# Swapping side chains on a minibinder against a ribonuclease P protein

The target is the protein component of ribonuclease P from an unclassified Desulfuromonas, and the binder is a 94-residue minibinder.

Target sequence: MSLFRSYRFPPVNRLRHRWEFMLVRENGIVFRTKYFIVYQASNDKKLKRLGITASRKIGNAVLRNHIKRLIRQFFRLNFDKLPASVDISIICKRGAASLTYAQVSSELSFLVKGNENK

Starting binder: DKSVSINLSSDDDDDDDDGKIKKPITIKLSKNDGKKRYKFIAKLPDGEEYTVTANEKLKFIAFDGFVSLLVENGLINEKNVKLLEKAYKKLRAQ

The two are predicted to dock like this:
């Protein structure tokens, strides 16, 4: 499967280990919005990576998977507009599990606007 | 800590169909030289708060992100962006 054909969310574009999440939080910019806490840090990997945290406090497993899927969809659809070497960690806040894609896109569009790929 | 505070109105949301004064969005841009940290806060009239926090090395990227956050969520317009940029310049000069 080709990365360029499907905009799939392959393992290489995921934050996987707890220490990776901690580094993004320690070294990054923190954005707090109505529905998300977003950590953004540059990396040296020439990769765009995403980690999503949706605790049981925001809903049951169905609801948590729903919001994760919408966030991954946003990341996939806007992949080329993201900074070239970035780690993004998104923590879902109360109410996030009820969002539509349009609301997710609006809340997260700052990640792809005003930033230039370098 | 040093800070600059401004109030921003949403004039572009006005369709000229009411005479009511809209409550402003309160912006606080702050820095702590000892901790080498910048923090930007937008408080909406309904009590909702948007914030950006970053180390001073990332201050310009963080400010650009703060502006984008407010613009993309429909909270400020181009006139407000210019006022916000002036406030940021004032903060950095302190």
């Amino acid at each position: 499967m080709s990365l360029f054909r499907s905009y799939r969310f392959p393992p290489v574009n995921r934050l996987r280990h707890r220490w990776e999440f901690m580094l993004v939080r320690e070294n990054g910019i923190v954005f707090r919005t109505k529905y998300f806490i977003v950590y953004q840090a540059s990396n040296d990997k020439k990769l765009k990576r995403l980690g999503i945290t949706a605790s049981r406090k925001i809903g049951n497993a169905v609801l948590r998977n729903h919001i994760k899927r919408l966030i991954r969809q946003f990341f996939r659809l806007n992949f080329d507009k993201l900074p070239a070497s970035v780690d993004i960690s998104i923590i879902c806040k109360r109410g996030a599990a009820s969002l539509t894609y349009a609301q997710v896109s609006s809340e997260l569009s700052f990640l792809v606007k005003g930033n230039e790929n370098k | 800590d040093k800070s600059v505070s401004i109030n921003l109105s949403s004039d572009d949301d006005d369709d000229d169909d009411d005479g009511k004064i809209k409550k402003p969005i309160t912006i606080k841009l702050s820095k702590n030289d000892g901790k080498k940290r910048y923090k930007f806060i937008a408080k909406l009239p309904d009590g909702e708060e948007y914030t950006v926090t970053a180390n001073e090395k990332l201050k310009f990227i963080a400010f650009d992100g703060f502006v984008s956050l407010l613009v993309e969520n429909g909270l400020i317009n181009e006139k407000n962006v210019k006022l916000l940029e002036k406030a940021y310049k004032k903060l950095r000069a302190q």

The site combines a target strand, Ile29 to Arg32, the loop after it, and a helix and loop around Phe110. Binder strand 4 pairs with that strand, its Thr51 and Thr53 making backbone hydrogen bonds to target Arg32 and Val30. Binder helix 1 reaches from target Ile29 across to target Phe110 and Lys113.

All structures and binding effects described here are computed predictions, and none has been measured. Each candidate is made from, and compared with, the best design so far, called the working design. Swaps are always in the binder, and target residues are labelled as such.

## Histidine in place of Asn73

Asn73, in helix 1, only grazes target Ser106 and Glu107. With histidine here, predicted binding is weaker, and the swap is dropped. The ring makes the same faint contacts, while binder Ser68 loses its contact with target Phe110, which may account for the cost.

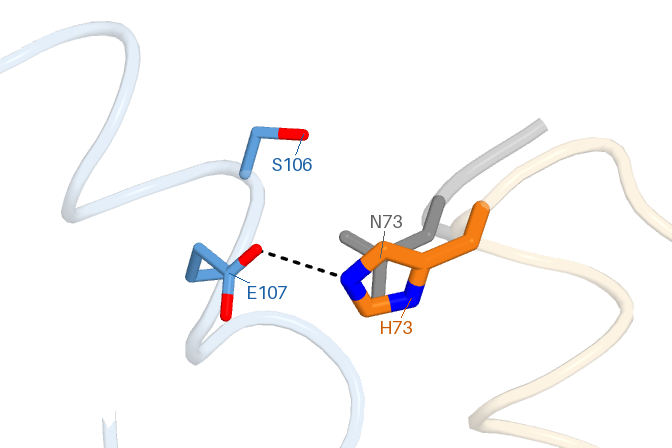
Histidine in place of Asn73 near target Ser106 and Glu107, with the old side chain gray, the new one orange and target residues blue. Only one of the repeated predictions is pictured each time, with dashes for its possible hydrogen bonds; the description keeps to bonds found in a majority of the models.

## Leucine in place of Asp64, lysine in place of Leu69, glutamine in place of Glu72

All three sit in helix 1. Asp64 brushes target Gly114, Leu69 rests against target Thr33 and Phe110, and Glu72 meets target Ser109 and Lys113. The candidate is predicted to bind far more weakly and is set aside. It has no reliable placement on the target. A charge at the hydrophobic Leu69 contact is a plausible cause, though the swaps cannot be separated.

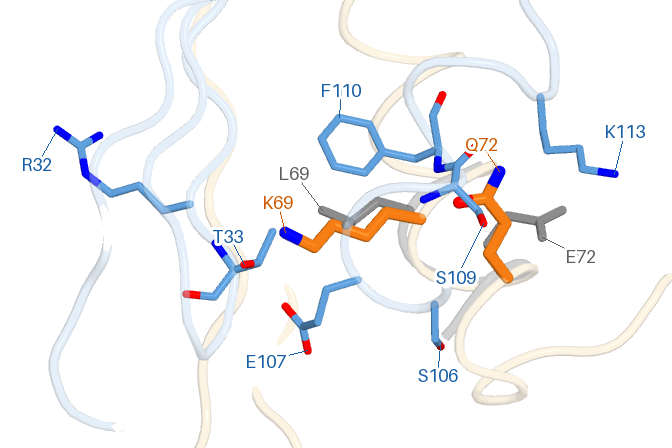
Glutamine at 72 and lysine at 69, laid onto the earlier design's pose, near target Thr33, Ser109, Phe110 and Lys113.

## Lysine in place of Ser10, glutamate in place of Thr53

Ser10 lies in a loop with no lasting target contact, while Thr53 pairs with the backbone of target Val30. Predicted binding is stronger, and both swaps enter the working design. Glu53 keeps the backbone bond and also leans against target Val30. That added contact may help, but the lysine could contribute too.

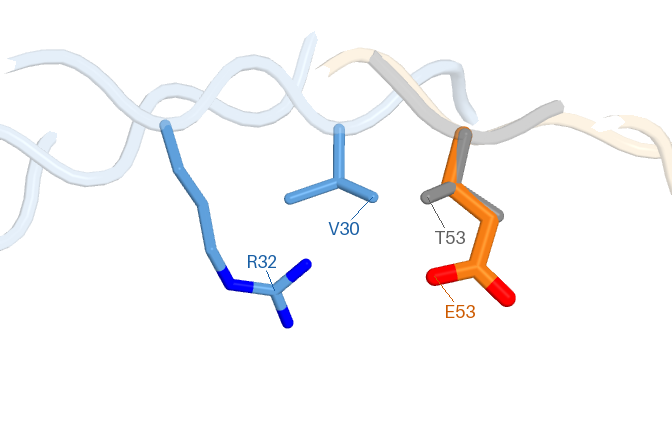
Glutamate in place of Thr53, with target Val30 and Arg32.

## Valine in place of Leu69

In the working design, Leu69 lies against target Phe110. Valine is predicted to diminish binding sharply, so leucine stays. No dependable bound arrangement emerges. Valine is also hydrophobic, but it is shorter and less suited to a helix, so reach and shape probably matter here.

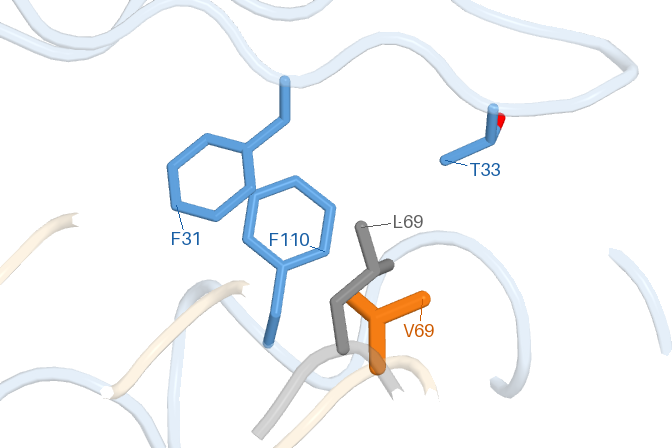
Valine in place of Leu69, with target Phe31, Thr33 and Phe110.

## Asparagine in place of Gly65

Gly65, in helix 1, makes glancing contact with target Phe31. The swap is computed to be highly unfavorable and is discarded. The binder's position becomes uncertain. Having no side chain, glycine may let the helix approach the target ring more closely than asparagine can.

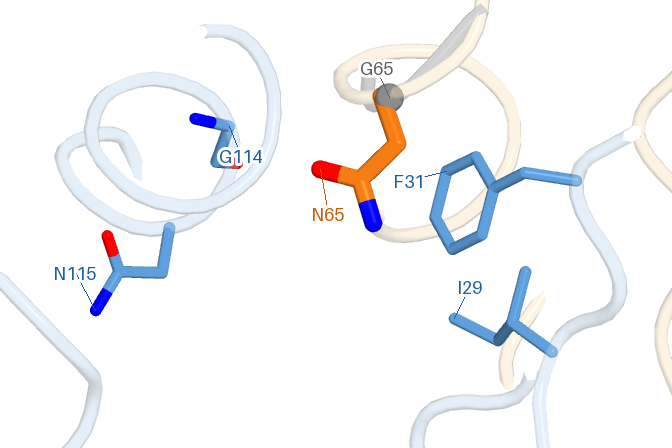
Asparagine in place of Gly65, with target Ile29, Phe31, Gly114 and Asn115.

## Tyrosine in place of Val52, tryptophan in place of Ala54

On strand 4, Val52 contacts target Phe31 and Ala54 contacts target Ile29. Predicted binding is much weaker, and neither swap is kept. The complex cannot be modelled with confidence. Two large rings probably crowd the space beside the paired strands, although either alone might be responsible.

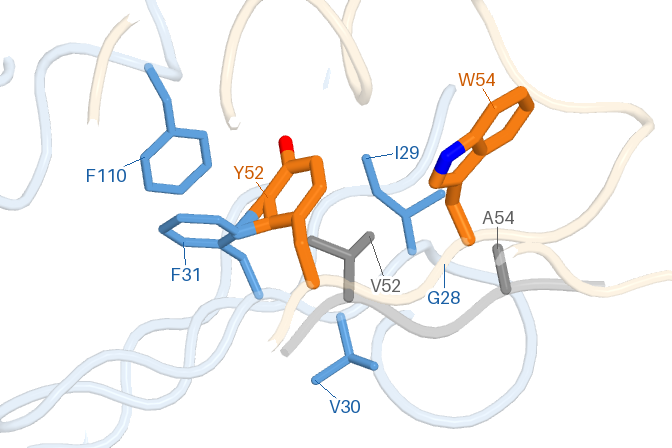
Tyrosine at 52 and tryptophan at 54, near target Ile29, Phe31 and Phe110.

## Glutamine in place of Glu53, threonine in place of Ser68

Glu53 bonds to and leans against target Val30, and Ser68, in helix 1, touches target Phe110. Predicted binding is essentially unchanged, so the working design stands. Gln53 keeps both contacts, and Thr68 additionally reaches target Lys113. Unless the swaps offset each other, position 53 does not seem to need a negative charge.

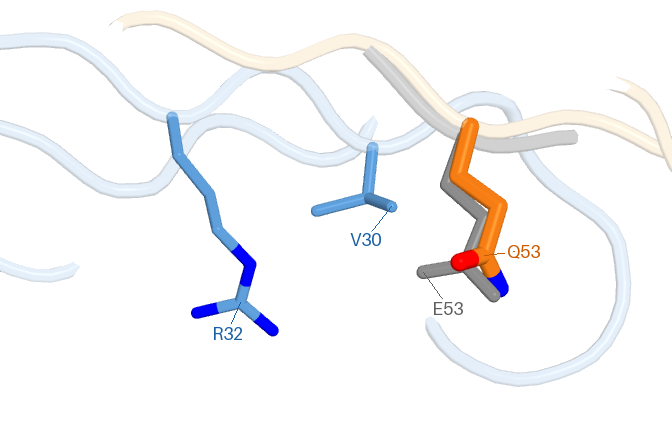
Glutamine in place of Glu53, with target Val30 and Arg32.

## Isoleucine in place of Ala54, leucine in place of Glu72

Ala54 sits against target Ile29, while Glu72 makes a hydrogen bond to target Ser109 and a salt bridge with target Lys113. This pair is predicted to diminish binding greatly and is dropped. No trustworthy complex is available to inspect. Crowding at 54, the loss of polar bonds at 72, or both could be to blame.

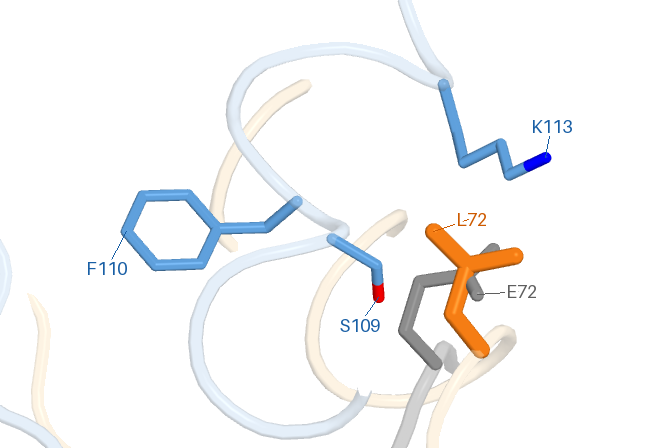
Leucine in place of Glu72, with target Ser109, Phe110 and Lys113.

## Leucine in place of Glu53

Glu53 has both a backbone bond and a packing contact with target Val30. The leucine candidate is predicted to bind more weakly, and glutamate remains. The backbone bond survives, but the packing is lost. A longer, flexible side chain with a polar tip may suit this face of the strand better.

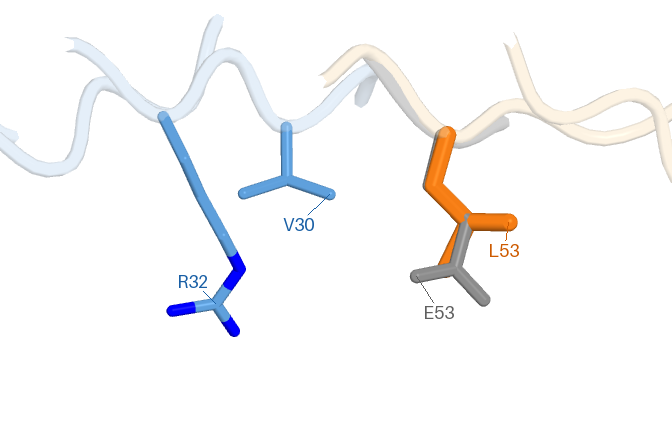
Leucine in place of Glu53, with target Val30 and Arg32.

## Alanine in place of Gly65

This swap adds a methyl group where Gly65 skims target Phe31. Predicted binding is far weaker, so glycine is retained. As with asparagine, the binder finds no convincing placement. That even alanine has this effect suggests there is no room for a side chain.

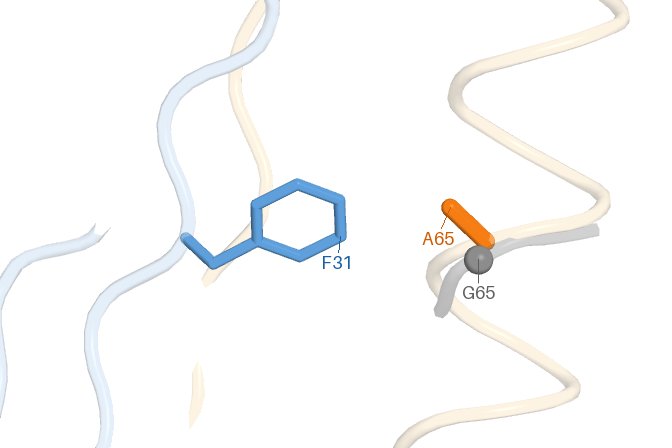
Alanine in place of Gly65, with target Phe31.

## Histidine in place of Tyr50

Tyr50, on strand 4, rests on target Thr33. Histidine is computed to be strongly unfavorable and is not kept. It still touches target Thr33, so the contacts do not explain the loss. Perhaps the smaller, more polar ring fills the space less well.

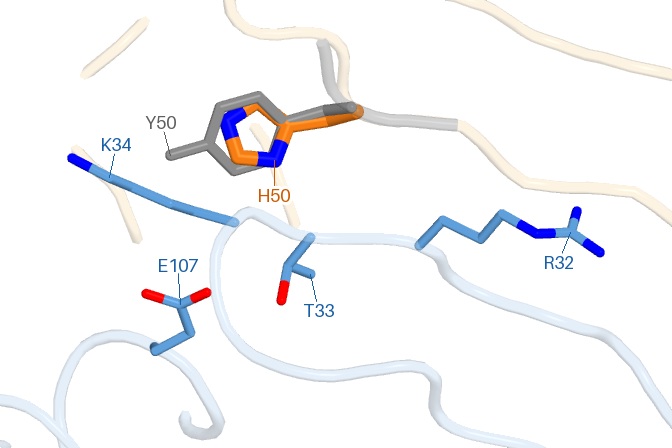
Histidine in place of Tyr50, with target Arg32, Thr33, Lys34 and Glu107.

## Tryptophan in place of Glu49, isoleucine in place of Val52, threonine in place of Phe66

Glu49, on strand 4, grazes target Arg32. Val52 presses against target Phe31, which Phe66 of helix 1 touches only lightly. The candidate is predicted to bind much more weakly and is discarded. Its bound position is unresolved. Losing Phe66 may disturb the binder's own core, or isoleucine may crowd the interface, but no single swap can be blamed.

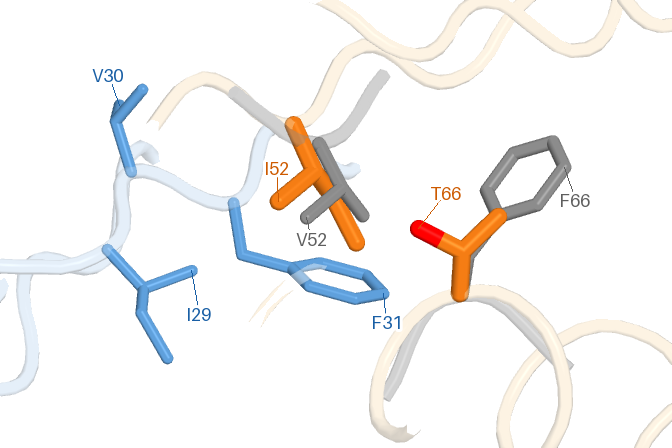
Isoleucine at 52 and threonine at 66, with target Ile29, Val30 and Phe31.

## Phenylalanine in place of Tyr50, glutamate in place of Val52

Tyr50 and Val52 contact target Thr33 and Phe31, respectively. Together the swaps are predicted to diminish binding severely, and both are dropped. There is no reliable model of the new contacts. A carboxylate against an aromatic ring is a likely problem, though the missing tyrosine hydroxyl may also matter.

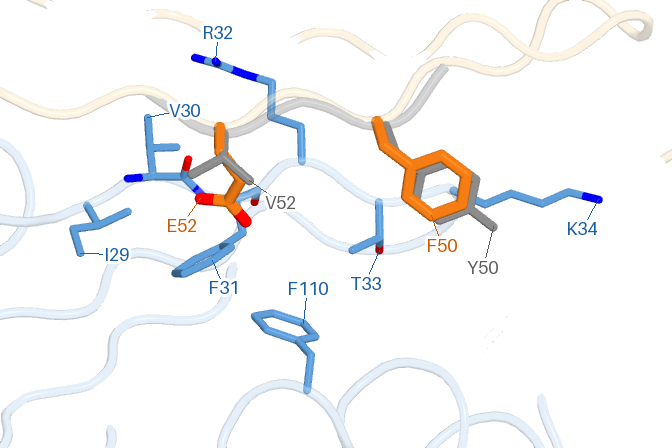
Phenylalanine at 50 and glutamate at 52, laid onto the earlier design's pose, near target Phe31 and Thr33.

## Lysine in place of Glu85

Glu85, in helix 2, has no persistent contact with the target. The candidate is predicted to bind more tightly, and Lys85 joins the working design. Lysine makes no lasting target contact either, so the interface offers no explanation. An effect on the binder's own fold is possible.

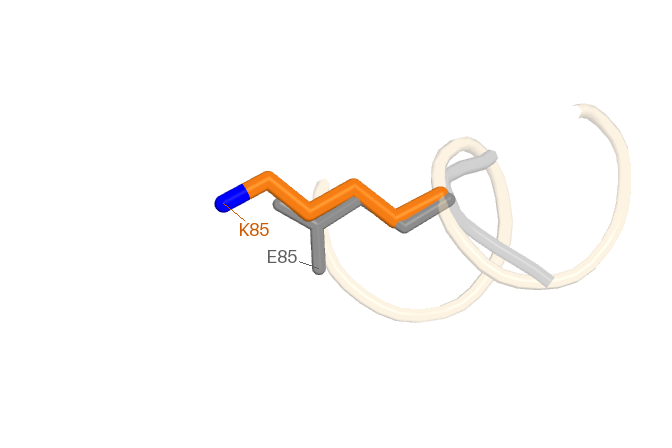
Lysine in place of Glu85, with no target residue close enough to draw.

## Arginine in place of both Glu48 and Leu58

Glu48, on strand 4, lies against target Lys34, and Leu58, in a loop, against target Ile29. The combination is computed to be very unfavorable and is left behind. Arg48 loses steady contact with the target, while Arg58 still touches target Ile29 and binder Glu72 gains a salt bridge with target Lys113. Repulsion from target Lys34, or a charge beside the hydrophobic target Ile29, could explain the result.

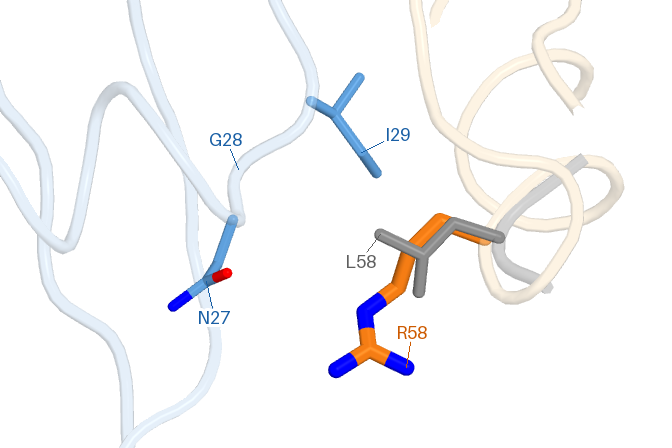
Arginine in place of Leu58, with target Asn27, Gly28 and Ile29.

## Leucine in place of Glu48

Here Glu48, the neighbor of target Lys34, changes alone. Predicted binding stays about level, and the working design keeps glutamate. Leucine preserves the contact, which suggests that touching the lysine matters more than complementing its charge.

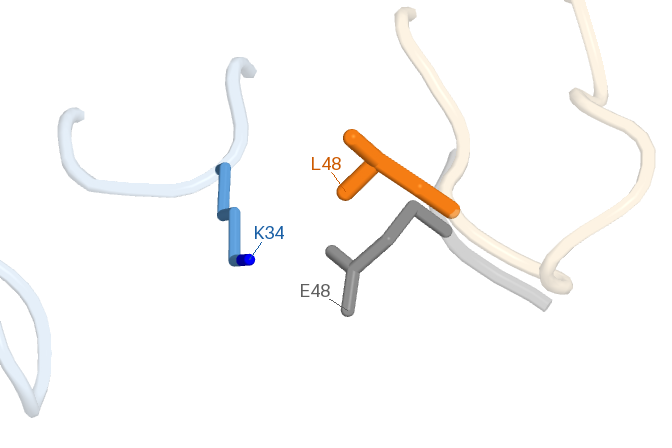
Leucine in place of Glu48, with target Lys34.

## Aspartate in place of Glu53

In the current working design, Glu53 holds target Val30 through its backbone bond alone. Predicted binding is weaker with aspartate, so glutamate stays. The bond persists, and the contacts leave the difference unexplained. Aspartate has the same charge but is shorter and generally less comfortable in strands, which may be the cost.

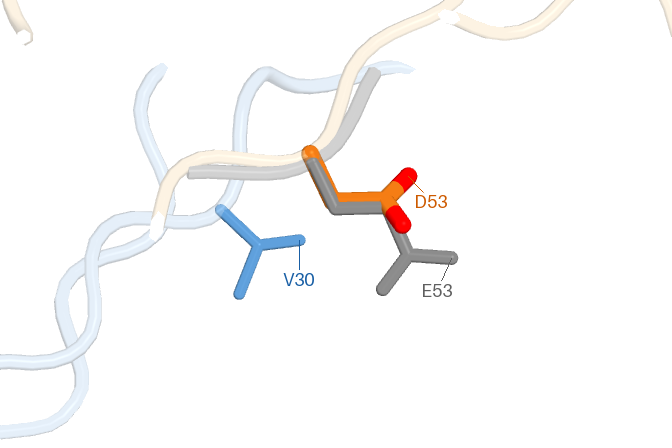
Aspartate in place of Glu53, with target Val30.

## Lysine in place of Glu72

Glu72 now rests against target Ser109, Phe110 and Lys113. Reversing its charge is predicted to boost binding, and Lys72 is carried forward. It still lies against target Ser109 and makes hydrogen bonds to the backbone of target Ser109 and Val112. The end of a helix exposes carbonyl oxygens, which probably suit lysine's amino group better than a carboxylate.

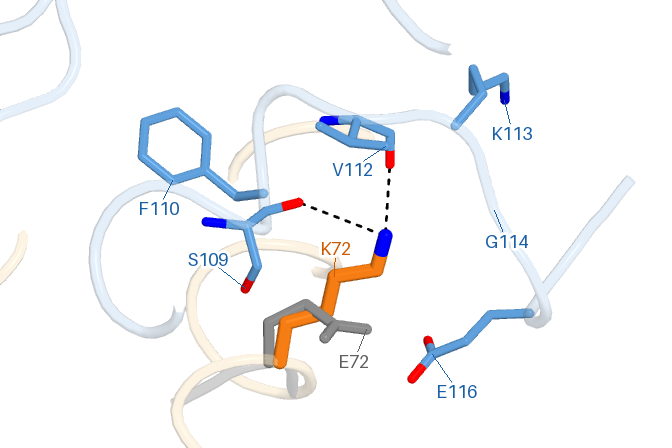
Lysine in place of Glu72, near target Ser109, Phe110, Val112, Lys113 and Gly114.

## Serine in place of Asp13, lysine in place of Asn55, histidine in place of Asn73

Neither Asp13, in a loop, nor Asn55, on strand 4, touches the target consistently, and Asn73 only brushes target Ser106 and Glu107. The set is computed to be favorable, and all three swaps are kept.

Lys55 makes a hydrogen bond to the backbone of target Glu26. His73 lies against target Glu107 and bonds to its backbone, while binder Lys72 gains a bond to the backbone of target Gly114. Ser13 has no lasting contact. The new bonds plausibly help, but no swap is isolated. Histidine at 73 is computed to be unfavorable on its own in the starting design, so its value may depend on neighbors such as Lys72, or the other swaps may outweigh its cost.

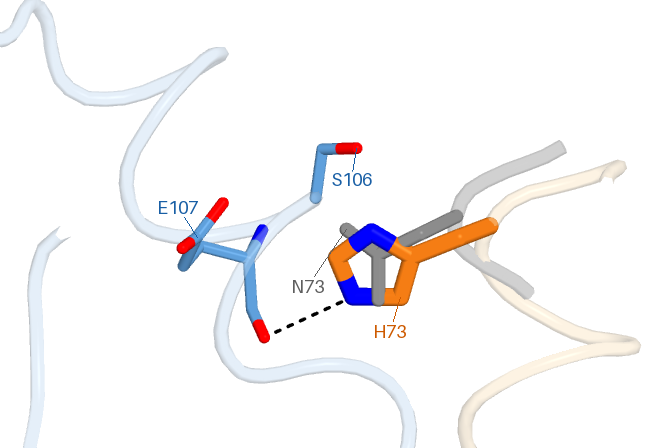
Histidine in place of Asn73, with target Ser106 and Glu107.

## The final design

The last candidate is the best overall: DKSVSINLSKDDSDDDDDGKIKKPITIKLSKNDGKKRYKFIAKLPDGEEYTVEAKEKLKFIAFDGFVSLLVKHGLINEKNVKLLKKAYKKLRAQ

It carries lysine at 10, 55, 72 and 85, serine at 13, glutamate at 53 and histidine at 73. It is predicted to bind far more tightly than the starting binder, and its interface is modelled with confidence.

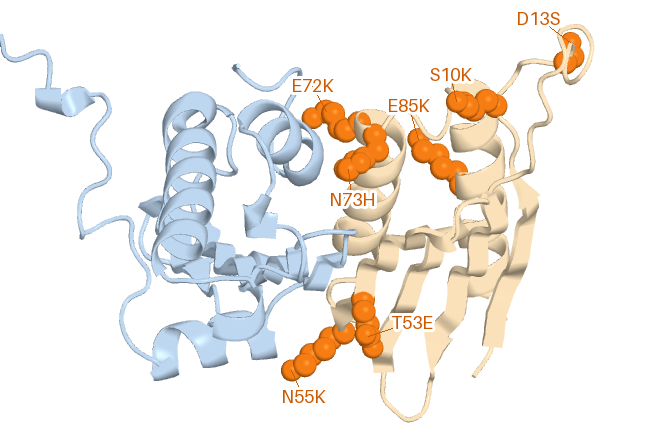
The final complex, with the target pale blue, the binder pale orange and side chains that differ from the start as orange spheres.

## What this target wants from a binder

The predictions favor a binder strand that pairs with target Arg32 and Val30 through positions 51 and 53, beside a snug hydrophobic patch. Binder Ala54, Leu58, Ile61 and Ala62 surround target Ile29, Val52 meets target Phe31, Tyr50 meets target Thr33, and Leu69 meets target Phe110. Single swaps argue for keeping tyrosine at 50, glycine at 65 and leucine at 69. Added bulk at 52 and 54 and charge at 52 and 58 also look best avoided, though that evidence comes from combined swaps.

Around this patch, the predictions favor a long polar side chain at 53 over leucine or aspartate. Position 48 accepts glutamate or leucine, whereas arginine is suspect. At the rim, they favor hydrogen bonds to the target's backbone. Lys72 is the clearest case, accompanied in the final design by Lys55, His73 and Ser68, which bond to target Glu26, Glu107 and Phe110, respectively.